# A Nanobody on the Strands of NapD: A Case Study in Recognition

The target is NapD, a small bacterial chaperone that helps mature the periplasmic nitrate reductase. The sequence studied comes from Gammaproteobacteria and may be one domain of the protein. The binder is a nanobody, numbered here sequentially along its chain. Every structure and binding effect described below is computed, not measured, so whether any of these designs truly binds is unknown.

Target sequence: MSTGDEYHVASFVALVDHDEVSNVRSHIETLPGGEVHIQSETGKLVFTIEAPTHNHIAKQMDLLKDLQGMLSLAPVYHQYISE

Starting nanobody sequence: QVQLQESGGGLVAAGGSLRLSCAASGNTSRIHRMGWYRQAPGKERELVASISRKGIINYADSVKGRFTISRDNAKNTVYLAMASLKPEDTAVYYCAAGRLDFNLERLVTTLSFPYWGQGTQVTVSS

Structure prediction before any mutation:
């Protein structure tokens, strides 16, 4: 059973209008705890958001849904492997 | 291949301070989080502190306010400043580095900590 502070990370797949991919990627990279890991030529982005609370991640997801060029945004199943 | 090298452990009186360092070398491009775990004799290894490439920090409750983690991304090095040390902080402290792996066919992200240092002993005398 783990003790200590909470650390939250969530992964997402976004489909972005190909004319807006650079702008959306830049926005995600500017977020506190945001990092793009995969970008396809067709506008698919795989990224993570890290935060001290789940509510912070949920707020960022809601804001991202409204970005210009965001066609769809879905969370990805996330698993931890401990020792 | 990633290698982690700890330094800075030792013997210190209660109330004292130590600063641990951990330098990562090798293929460091996939490292997402780095941090410190500790293991006292007869106890399970526990998280002390971790920090991501983007600066998001997590501390164990037992060290909050006393320990500070920081990271120099250019040097791939993390530091743990330990203050107000107590005898219960006595343990072997391990540097660990984590990575994210994405499986787009199964839509799964895996966070694992496959890289570990050899550990450095911290002993706090009463």
């Amino acid at each position: 059973m783990s003790t200590g502070d909470e650390y939250h990370v969530a992964s997402f797949v976004a489909l972005v209008d190909h004319d807006e991919v650079s702008n959306v990627r830049s926005h995600i990279e500017t977020l506190p705890g945001g990092e793009v890991h995969i970008q396809s030529e067709t506008g698919k982005l795989v990224f993570t958001i890290e935060a001290p609370t789940h509510n912070h991640i949920a707020k960022q997801m809601d804001l991202l849904k409204d970005l210009q060029g965001m066609l769809s945004l879905a969370p990805v199943y996330h698993q931890y492997i401990s020792e | 291949q990633v290698q982690l090298q700890e330094s800075g452990g030792g013997l210190v009186a209660a109330g004292g301070s130590l600063r641990l360092s951990c330098a990562a070398s090798g293929n460091t491009s996939r490292i997402h989080r780095m941090g410190w775990y500790r293991q006292a004799p007869g106890k399970e290894r526990e998280l002390v502190a971790s920090i991501s490439r983007k600066g998001i920090i997590n501390y164990a409750d037992s060290v909050k306010g006393r320990f500070t983690i920081s990271r120099d991304n250019a040097k791939n090095t993390v530091y743990l400043a330990m203050a107000s040390l107590k005898p219960e902080d006595t343990a072997v402290y391990y540097c660990a580095a984590g990575r994210l792996d994405f499986n787009l066919e199964r839509l799964v992200t895996t966070l694992s900590f496959p890289y570990w240092g050899q550990g450095t002993q911290v002993t706090v005398s009463s």

The site is a strand surface of NapD with acidic residues around it. In the starting model, the nanobody's third binding loop (CDR3) lies along the strands. Its Phe102 and Leu104 rest against a patch that includes the target's Ile38 and Val46, while its residues 107 to 111 pair backbone to backbone with the target's Tyr77, Gln79 and Ile81. The first two loops face the target's acids: binder Arg33 forms a salt bridge with Glu50, Arg53 with Glu35, and Lys54 with Glu29.

Each round makes one or two swaps in the current lead, which is replaced only when the prediction improves.

## Round 1: L104F

Leu104 sits in CDR3, with its side chain against the target's Val46. The swap puts a larger, aromatic side chain there.

The predicted effect is negative, and the starting design remains the current lead. Phe104 settles into no reliable position in the model, so its contacts cannot be read. Its extra bulk may be hard to fit beside Val46.

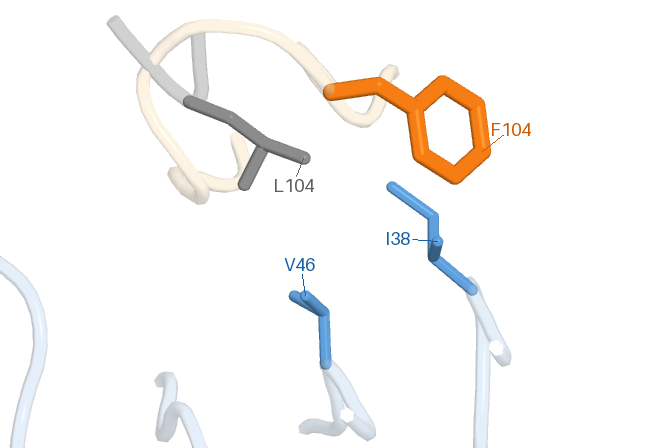
L104F laid onto the earlier design's pose, with the old side chain in gray, the new one in orange and the target's Ile38 and Val46 in blue. The close-ups each come from a single predicted structure, whose polar contacts are dashed; a bond that most other predictions lack is treated as absent in the text.

## Round 2: V108L

Val108, also in CDR3, lies against the target's Tyr77 and Gln79. Leucine is nonpolar too, and slightly larger.

The predicted effect is neutral, so the lead stands. Leu108 touches the same two residues, and the only recorded loss is a contact between binder Lys64 and the target's Asp5. Similar chemistry in a similar place probably explains the near tie.

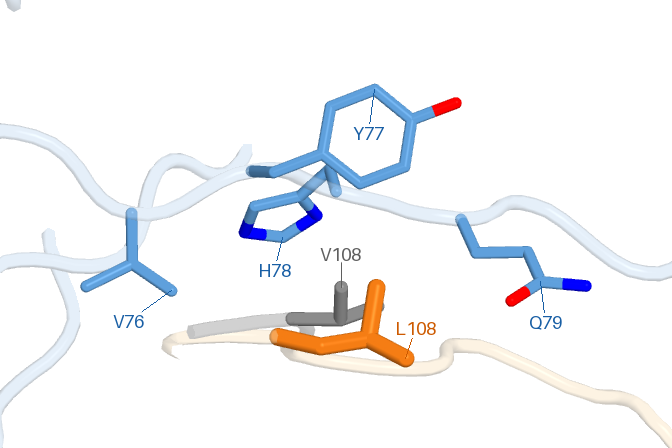
V108L beside the target's Val76, Tyr77, His78 and Gln79.

## Round 3: S52N and N58Y

Both positions are in CDR2. Ser52 hydrogen-bonds to the target's Glu50, and Asn58 lies against Asp5 and Tyr7. The swaps give position 52 a larger polar side chain and position 58 an aromatic one.

Together they have a negative predicted effect, and the lead is unchanged. Neither new side chain is placed with confidence, so the contacts offer no explanation and the two swaps cannot be told apart.

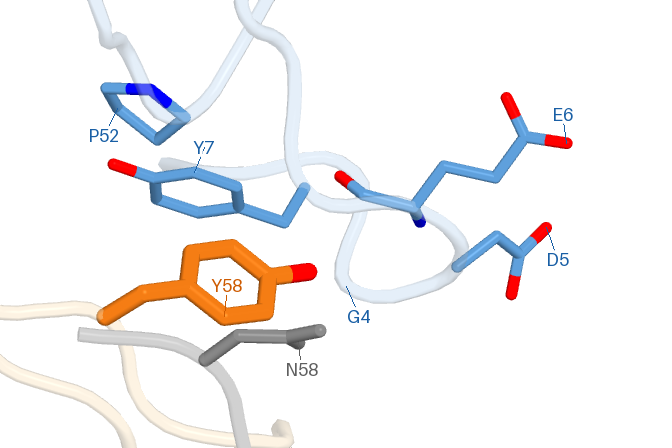
N58Y near the target's Gly4, Asp5, Glu6, Tyr7 and Pro52.

## Round 4: G98M and T109V

Gly98, in CDR3, has no steady contact with the target. Thr109 hydrogen-bonds to Ser11, touches Ser11 and His78, and pairs through its backbone with Tyr77 and Gln79. The swaps bring in two nonpolar side chains.

The predicted effect is strongly positive, and this double variant becomes the current lead. The whole pose shifts. Met98 now reaches the target's Ile81, while Val109 lies against His37 and Thr48 and keeps a backbone hydrogen bond to Ser11. Arg33 trades its salt bridge with Glu50 for one with Glu83, which Ser50 also hydrogen-bonds. The added nonpolar contact may help, but the shift makes it impossible to divide the credit.

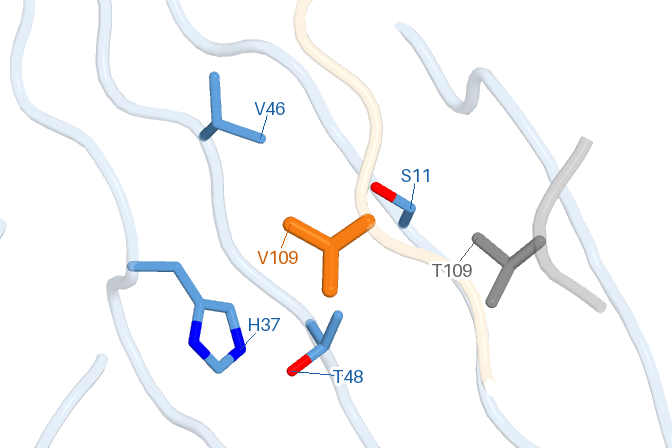
T109V, with the old binder laid onto the new pose, near the target's Ser11, His37, Val46 and Thr48.

## Round 5: S52H and V108I

Ser52 still hydrogen-bonds to Glu50, and in the new pose Val108 touches Val76 and Tyr77. Histidine adds a ring at 52, and isoleucine adds a little bulk at 108.

The pair has a strongly negative predicted effect and is not carried forward. His52 keeps the bond to Glu50 and even adds contact with it, but Ile108 only grazes Ser11, Val76 and Tyr77. The hydrogen bond from Ser50 to Glu83 also disappears. Looser contact around 108 is a possible cause, though the pairing leaves this open.

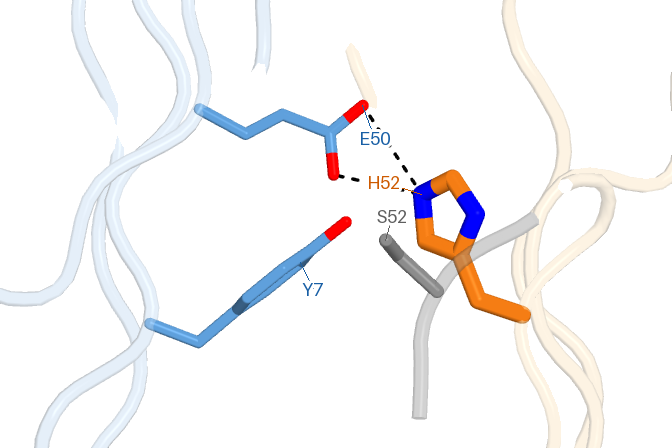
S52H near the target's Tyr7 and Glu50.

## Round 6: F102H

Phe102, in CDR3, now rests against the target's His37. The swap keeps an aromatic ring but makes it polar.

The predicted effect is positive, and F102H joins the current lead. His102 stays on His37 and also touches Ile38. A ring with some polar character probably suits a histidine neighbor better than a purely nonpolar one.

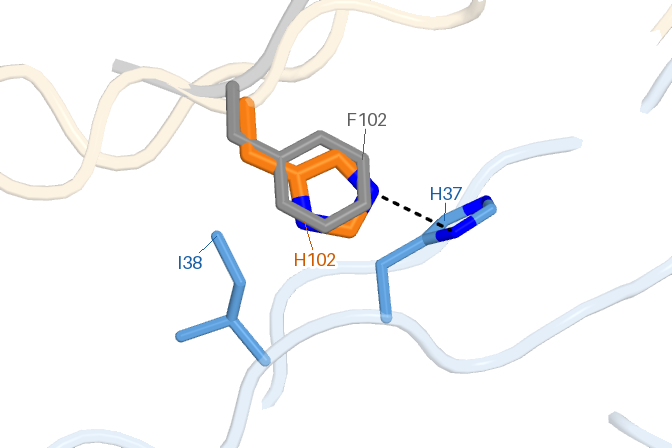
F102H beside the target's His37 and Ile38.

## Round 7: V108A and T110S

Val108 touches Val76 and Tyr77, and its CDR3 neighbor Thr110 touches Tyr77. Both swaps trim the side chain.

The predicted effect is strongly negative, leaving the lead as it was. Ala108 keeps Tyr77 but loses Val76, Ser110 makes only fleeting contact with Tyr77 and Gln79, and His102 drops its contact with Ile38. Less side chain probably means less contact, though either swap could be responsible.

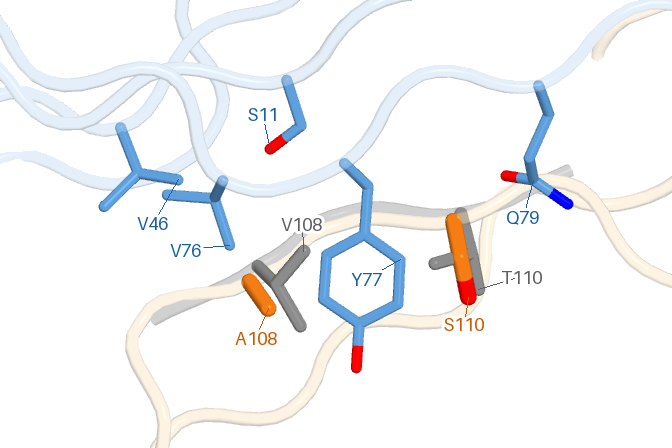
V108A and T110S near the target's Ser11, Val46, Val76, Tyr77 and Gln79.

## Round 8: H32F and V109I

His32, in CDR1, hydrogen-bonds to the target's Tyr7 and Glu50. Val109 lies against His37 and Thr48, with its backbone bonded to Ser11. Phenylalanine removes the polar groups at 32, while isoleucine slightly enlarges 109.

The outcome is a strongly negative predicted effect, and the lead holds. Neither new side chain has a dependable position. Phenylalanine's side chain cannot hydrogen-bond to Glu50, which may contribute, but the swaps are not separated.

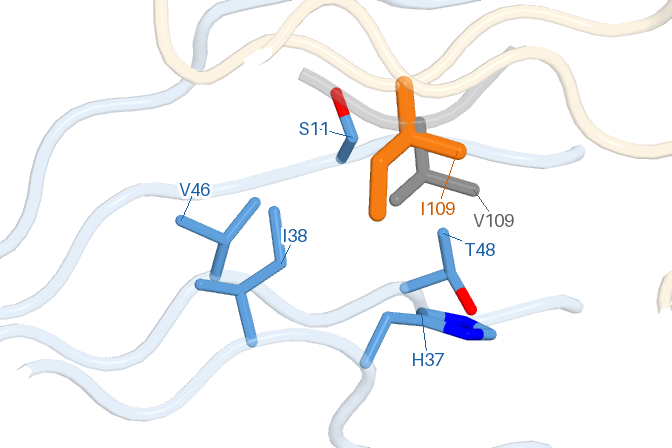
V109I near the target's Ser11, His37, Ile38, Val46 and Thr48.

## Round 9: H102Q and V108M

His102 touches His37 and Ile38, and Val108 touches Val76 and Tyr77. The swaps replace a ring with a flexible polar chain and a compact nonpolar residue with a long one.

The predicted effect is strongly negative; the lead stays put. Gln102 keeps Ile38 but not His37, and Met108 makes only slight contact with Ile38. Losing the aromatic ring at 102 may matter, but so may the change at 108.

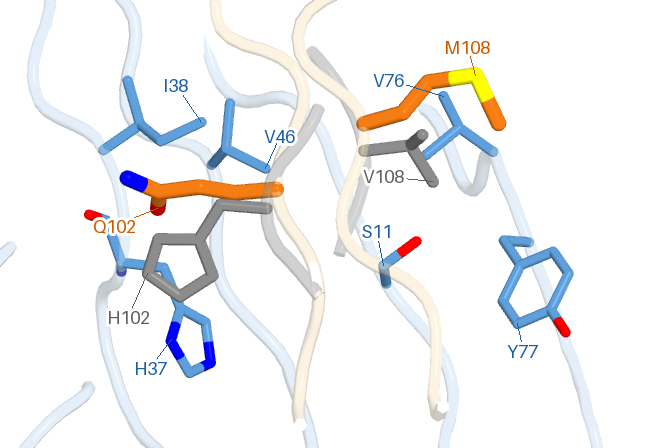
V108M and H102Q near the target's Ser11, His37, Ile38, Val46, Val76 and Tyr77.

## Round 10: S50Y and L104V

Ser50, in CDR2, hydrogen-bonds to the target's Glu83. Leu104 now rests on Ile38. One swap adds a large aromatic side chain, and the other trims a nonpolar one.

The predicted effect is positive, and both swaps enter the current lead. Tyr50 gives up the bond to Glu83 and lies against Tyr7, while Val104 keeps Ile38. Nearby, Lys54 regains its salt bridge with Glu29. Contact between two aromatic residues, Tyr50 and Tyr7, is a plausible gain, but the swaps were made together.

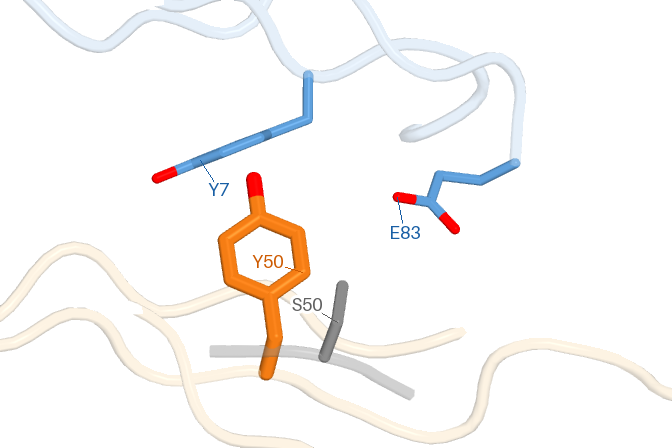
S50Y near the target's Tyr7 and Glu83.

## Round 11: L107F and V108I

Leu107, in CDR3, lies against the target's Val46, and Val108 against Val76. Both swaps add bulk.

The predicted effect is negative, so neither is kept. Phe107 touches Lys44 as well as Val46, and Ile108 moves from Val76 to Tyr77. These contacts look no poorer than before, so they do not explain the result.

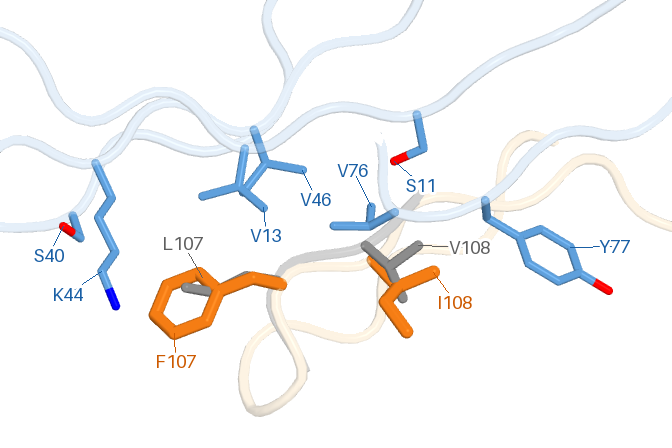
L107F and V108I near the target's Ser11, Val13, Ser40, Lys44, Val46, Val76 and Tyr77.

## Round 12: V108F

Val108 is changed alone this time, from its place against Val76 to a much larger aromatic residue.

The predicted effect is again negative, and the lead is retained. Phe108 merely skims Ser11, Val46 and Val76. The ring is probably too large to settle here.

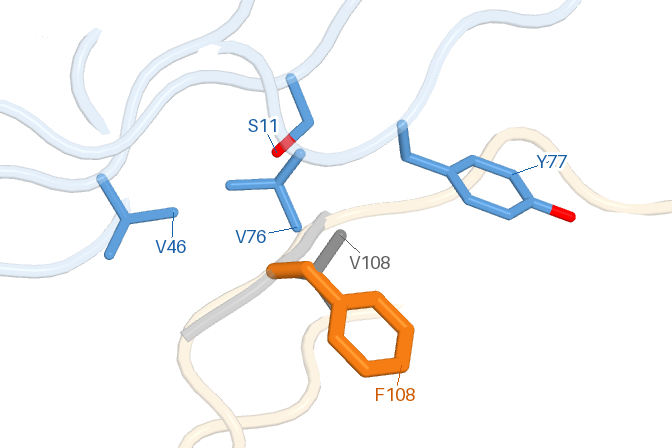
V108F near the target's Ser11, Val46, Val76 and Tyr77.

## Round 13: V109T

Val109 lies against His37 and Thr48, and its backbone bonds to Ser11. Threonine is close to valine in size but carries a hydroxyl group.

The predicted effect is strongly negative, and the lead does not change. Thr109 keeps all the listed contacts of Val109, but elsewhere His102 loses its hydrogen bond to His37 and Val104 loses Ile38. With size nearly constant, the added polarity is the likeliest cause.

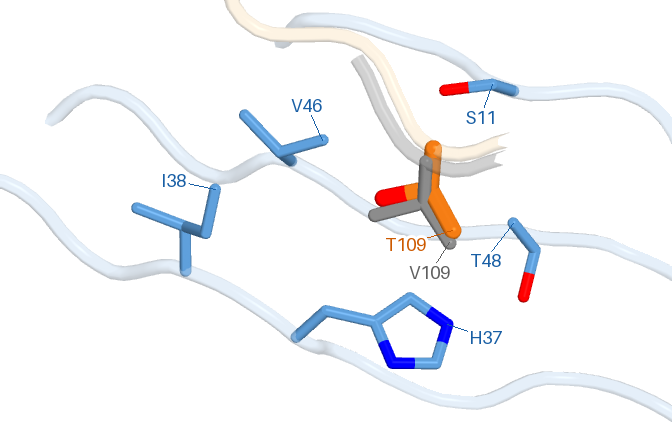
V109T near the target's Ser11, His37, Ile38, Val46 and Thr48.

## Round 14: R33F and L100F

Arg33, in CDR1, touches Tyr7 and forms a salt bridge with Glu83. Leu100, in CDR3, has only slight contact with Val9, Glu35, His37 and Thr48. Both become phenylalanine.

The predicted effect is strongly negative, and the lead survives. Phe33 touches Tyr7 and Ile81, and Phe100 gains firmer contact with Val9, His37 and Thr48. Even so, the salt bridge to Glu83 is gone, a likely cost of removing the positive charge.

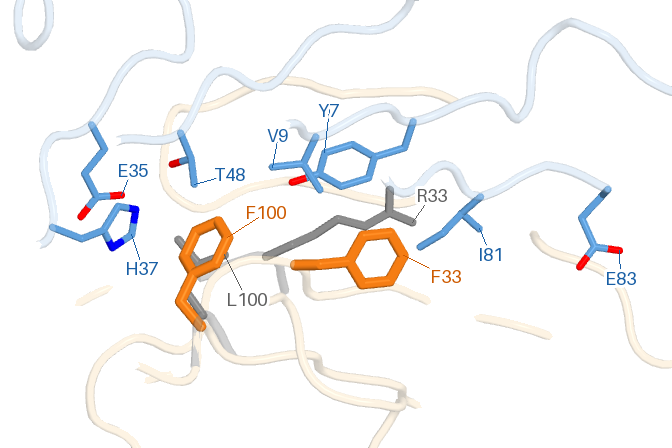
L100F and R33F near the target's Tyr7, Val9, Glu35, His37, Thr48, Ile81 and Glu83.

## Round 15: R33Y and N58L

Arg33 again starts from its contact with Tyr7 and its salt bridge with Glu83. Asn58 no longer has a steady contact. The swaps are to tyrosine and leucine.

Once more the predicted effect is strongly negative, with no change of lead. Neither side chain is confidently placed. Tyrosine has no positive charge to offer Glu83, which may be part of the reason.

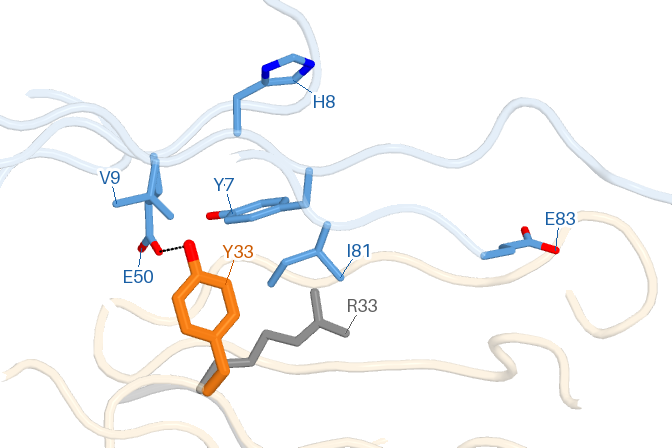
R33Y near the target's Tyr7, His8, Val9, Glu50, Ile81 and Glu83.

## Round 16: L107I

Leu107 rests on Val46. Isoleucine has the same size and similar polarity, but branches closer to the backbone.

The predicted effect is strongly negative, and leucine stays in the lead. Ile107 has only faint contact with Val13, Val46 and Val76, and Val104 loses Ile38. The difference in shape is the probable reason.

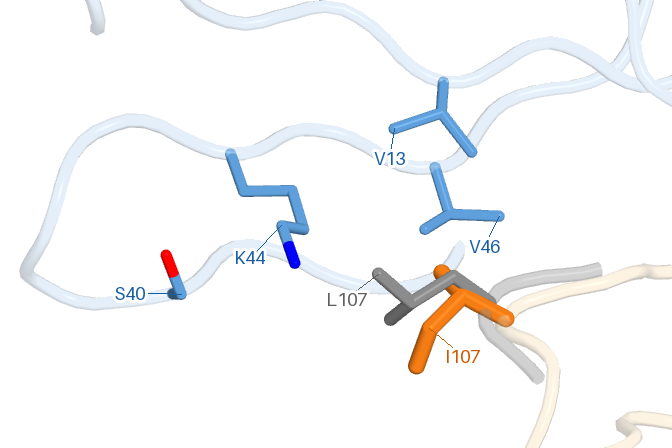
L107I near the target's Val13, Ser40, Lys44 and Val46.

## Round 17: N103G and L107K

Asn103, in CDR3, lightly touches Ile38, and Leu107 rests on Val46. Glycine removes one side chain, and lysine puts a positive charge in place of a nonpolar one.

The predicted effect is strongly negative, and the lead is not replaced. Gly103 has no steady contact, Lys107 makes only weak ones with Val13, Lys44, Val46 and Val76, and His102 loses His37. A positive charge near the target's Lys44 is probably unfavorable, though N103G may contribute.

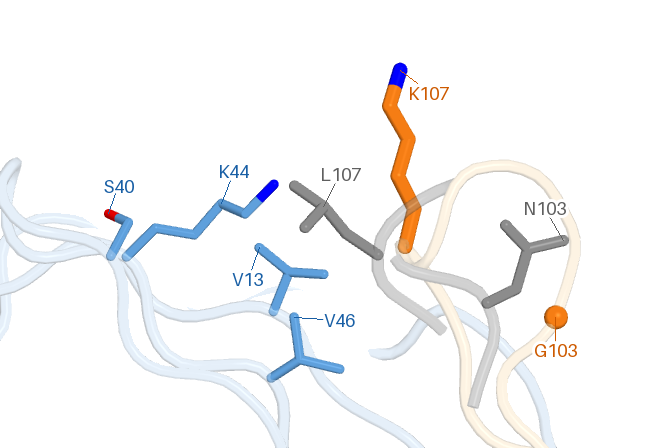
L107K and N103G near the target's Val13, Ser40, Lys44 and Val46.

## The final design

The overall best is the lead from the S50Y and L104V round, which also carries G98M, T109V and F102H. Its predicted effect relative to the starting design is strongly positive.

Final nanobody sequence: QVQLQESGGGLVAAGGSLRLSCAASGNTSRIHRMGWYRQAPGKERELVAYISRKGIINYADSVKGRFTISRDNAKNTVYLAMASLKPEDTAVYYCAAMRLDHNVERLVVTLSFPYWGQGTQVTVSS

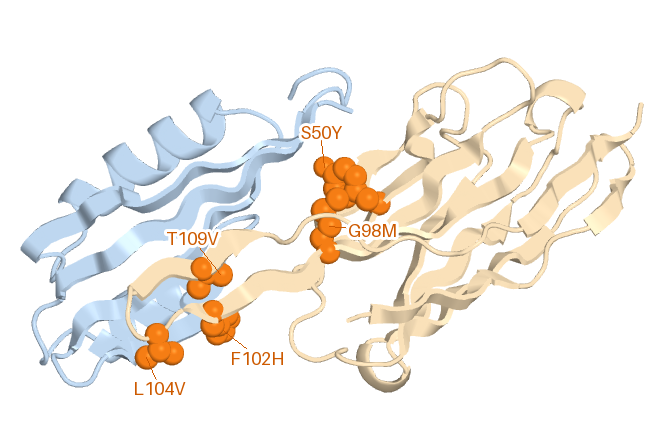
The whole final complex, with the target in pale blue, the binder in pale orange and the side chains that differ from the start as orange spheres.

## What this target wants from a binder

The predictions favor a nonpolar CDR3 core with charged and polar groups around it. Position 109 favors valine beside His37 and Thr48; threonine, tested alone, is strongly unfavorable. Position 107 favors leucine on Val46, since even isoleucine alone costs a great deal, and lysine also fares badly, though only in a pair. At 108, valine is the safest choice: phenylalanine alone is unfavorable, leucine was neutral in the starting pose, and alanine, methionine and isoleucine failed only in company.

Position 102 favors histidine over phenylalanine, next to His37 and Ile38. Met98 on Ile81, Tyr50 on Tyr7 and Val104 on Ile38 all belong to the best design, but each arrived with another swap, so their separate worth is unknown.

Around this core, the target's acids call for positive or hydrogen-bonding side chains. Arg33 meets Glu83, Arg53 meets Glu35, Lys54 meets Glu29, and His32 and Ser52 meet Glu50. Both replacements of Arg33 with uncharged aromatics did badly, though always alongside a second swap; Arg53 and Lys54 were never tested. The predictions advise against giving up positive charge at 33, adding polarity at 109, or reshaping the side chain at 107.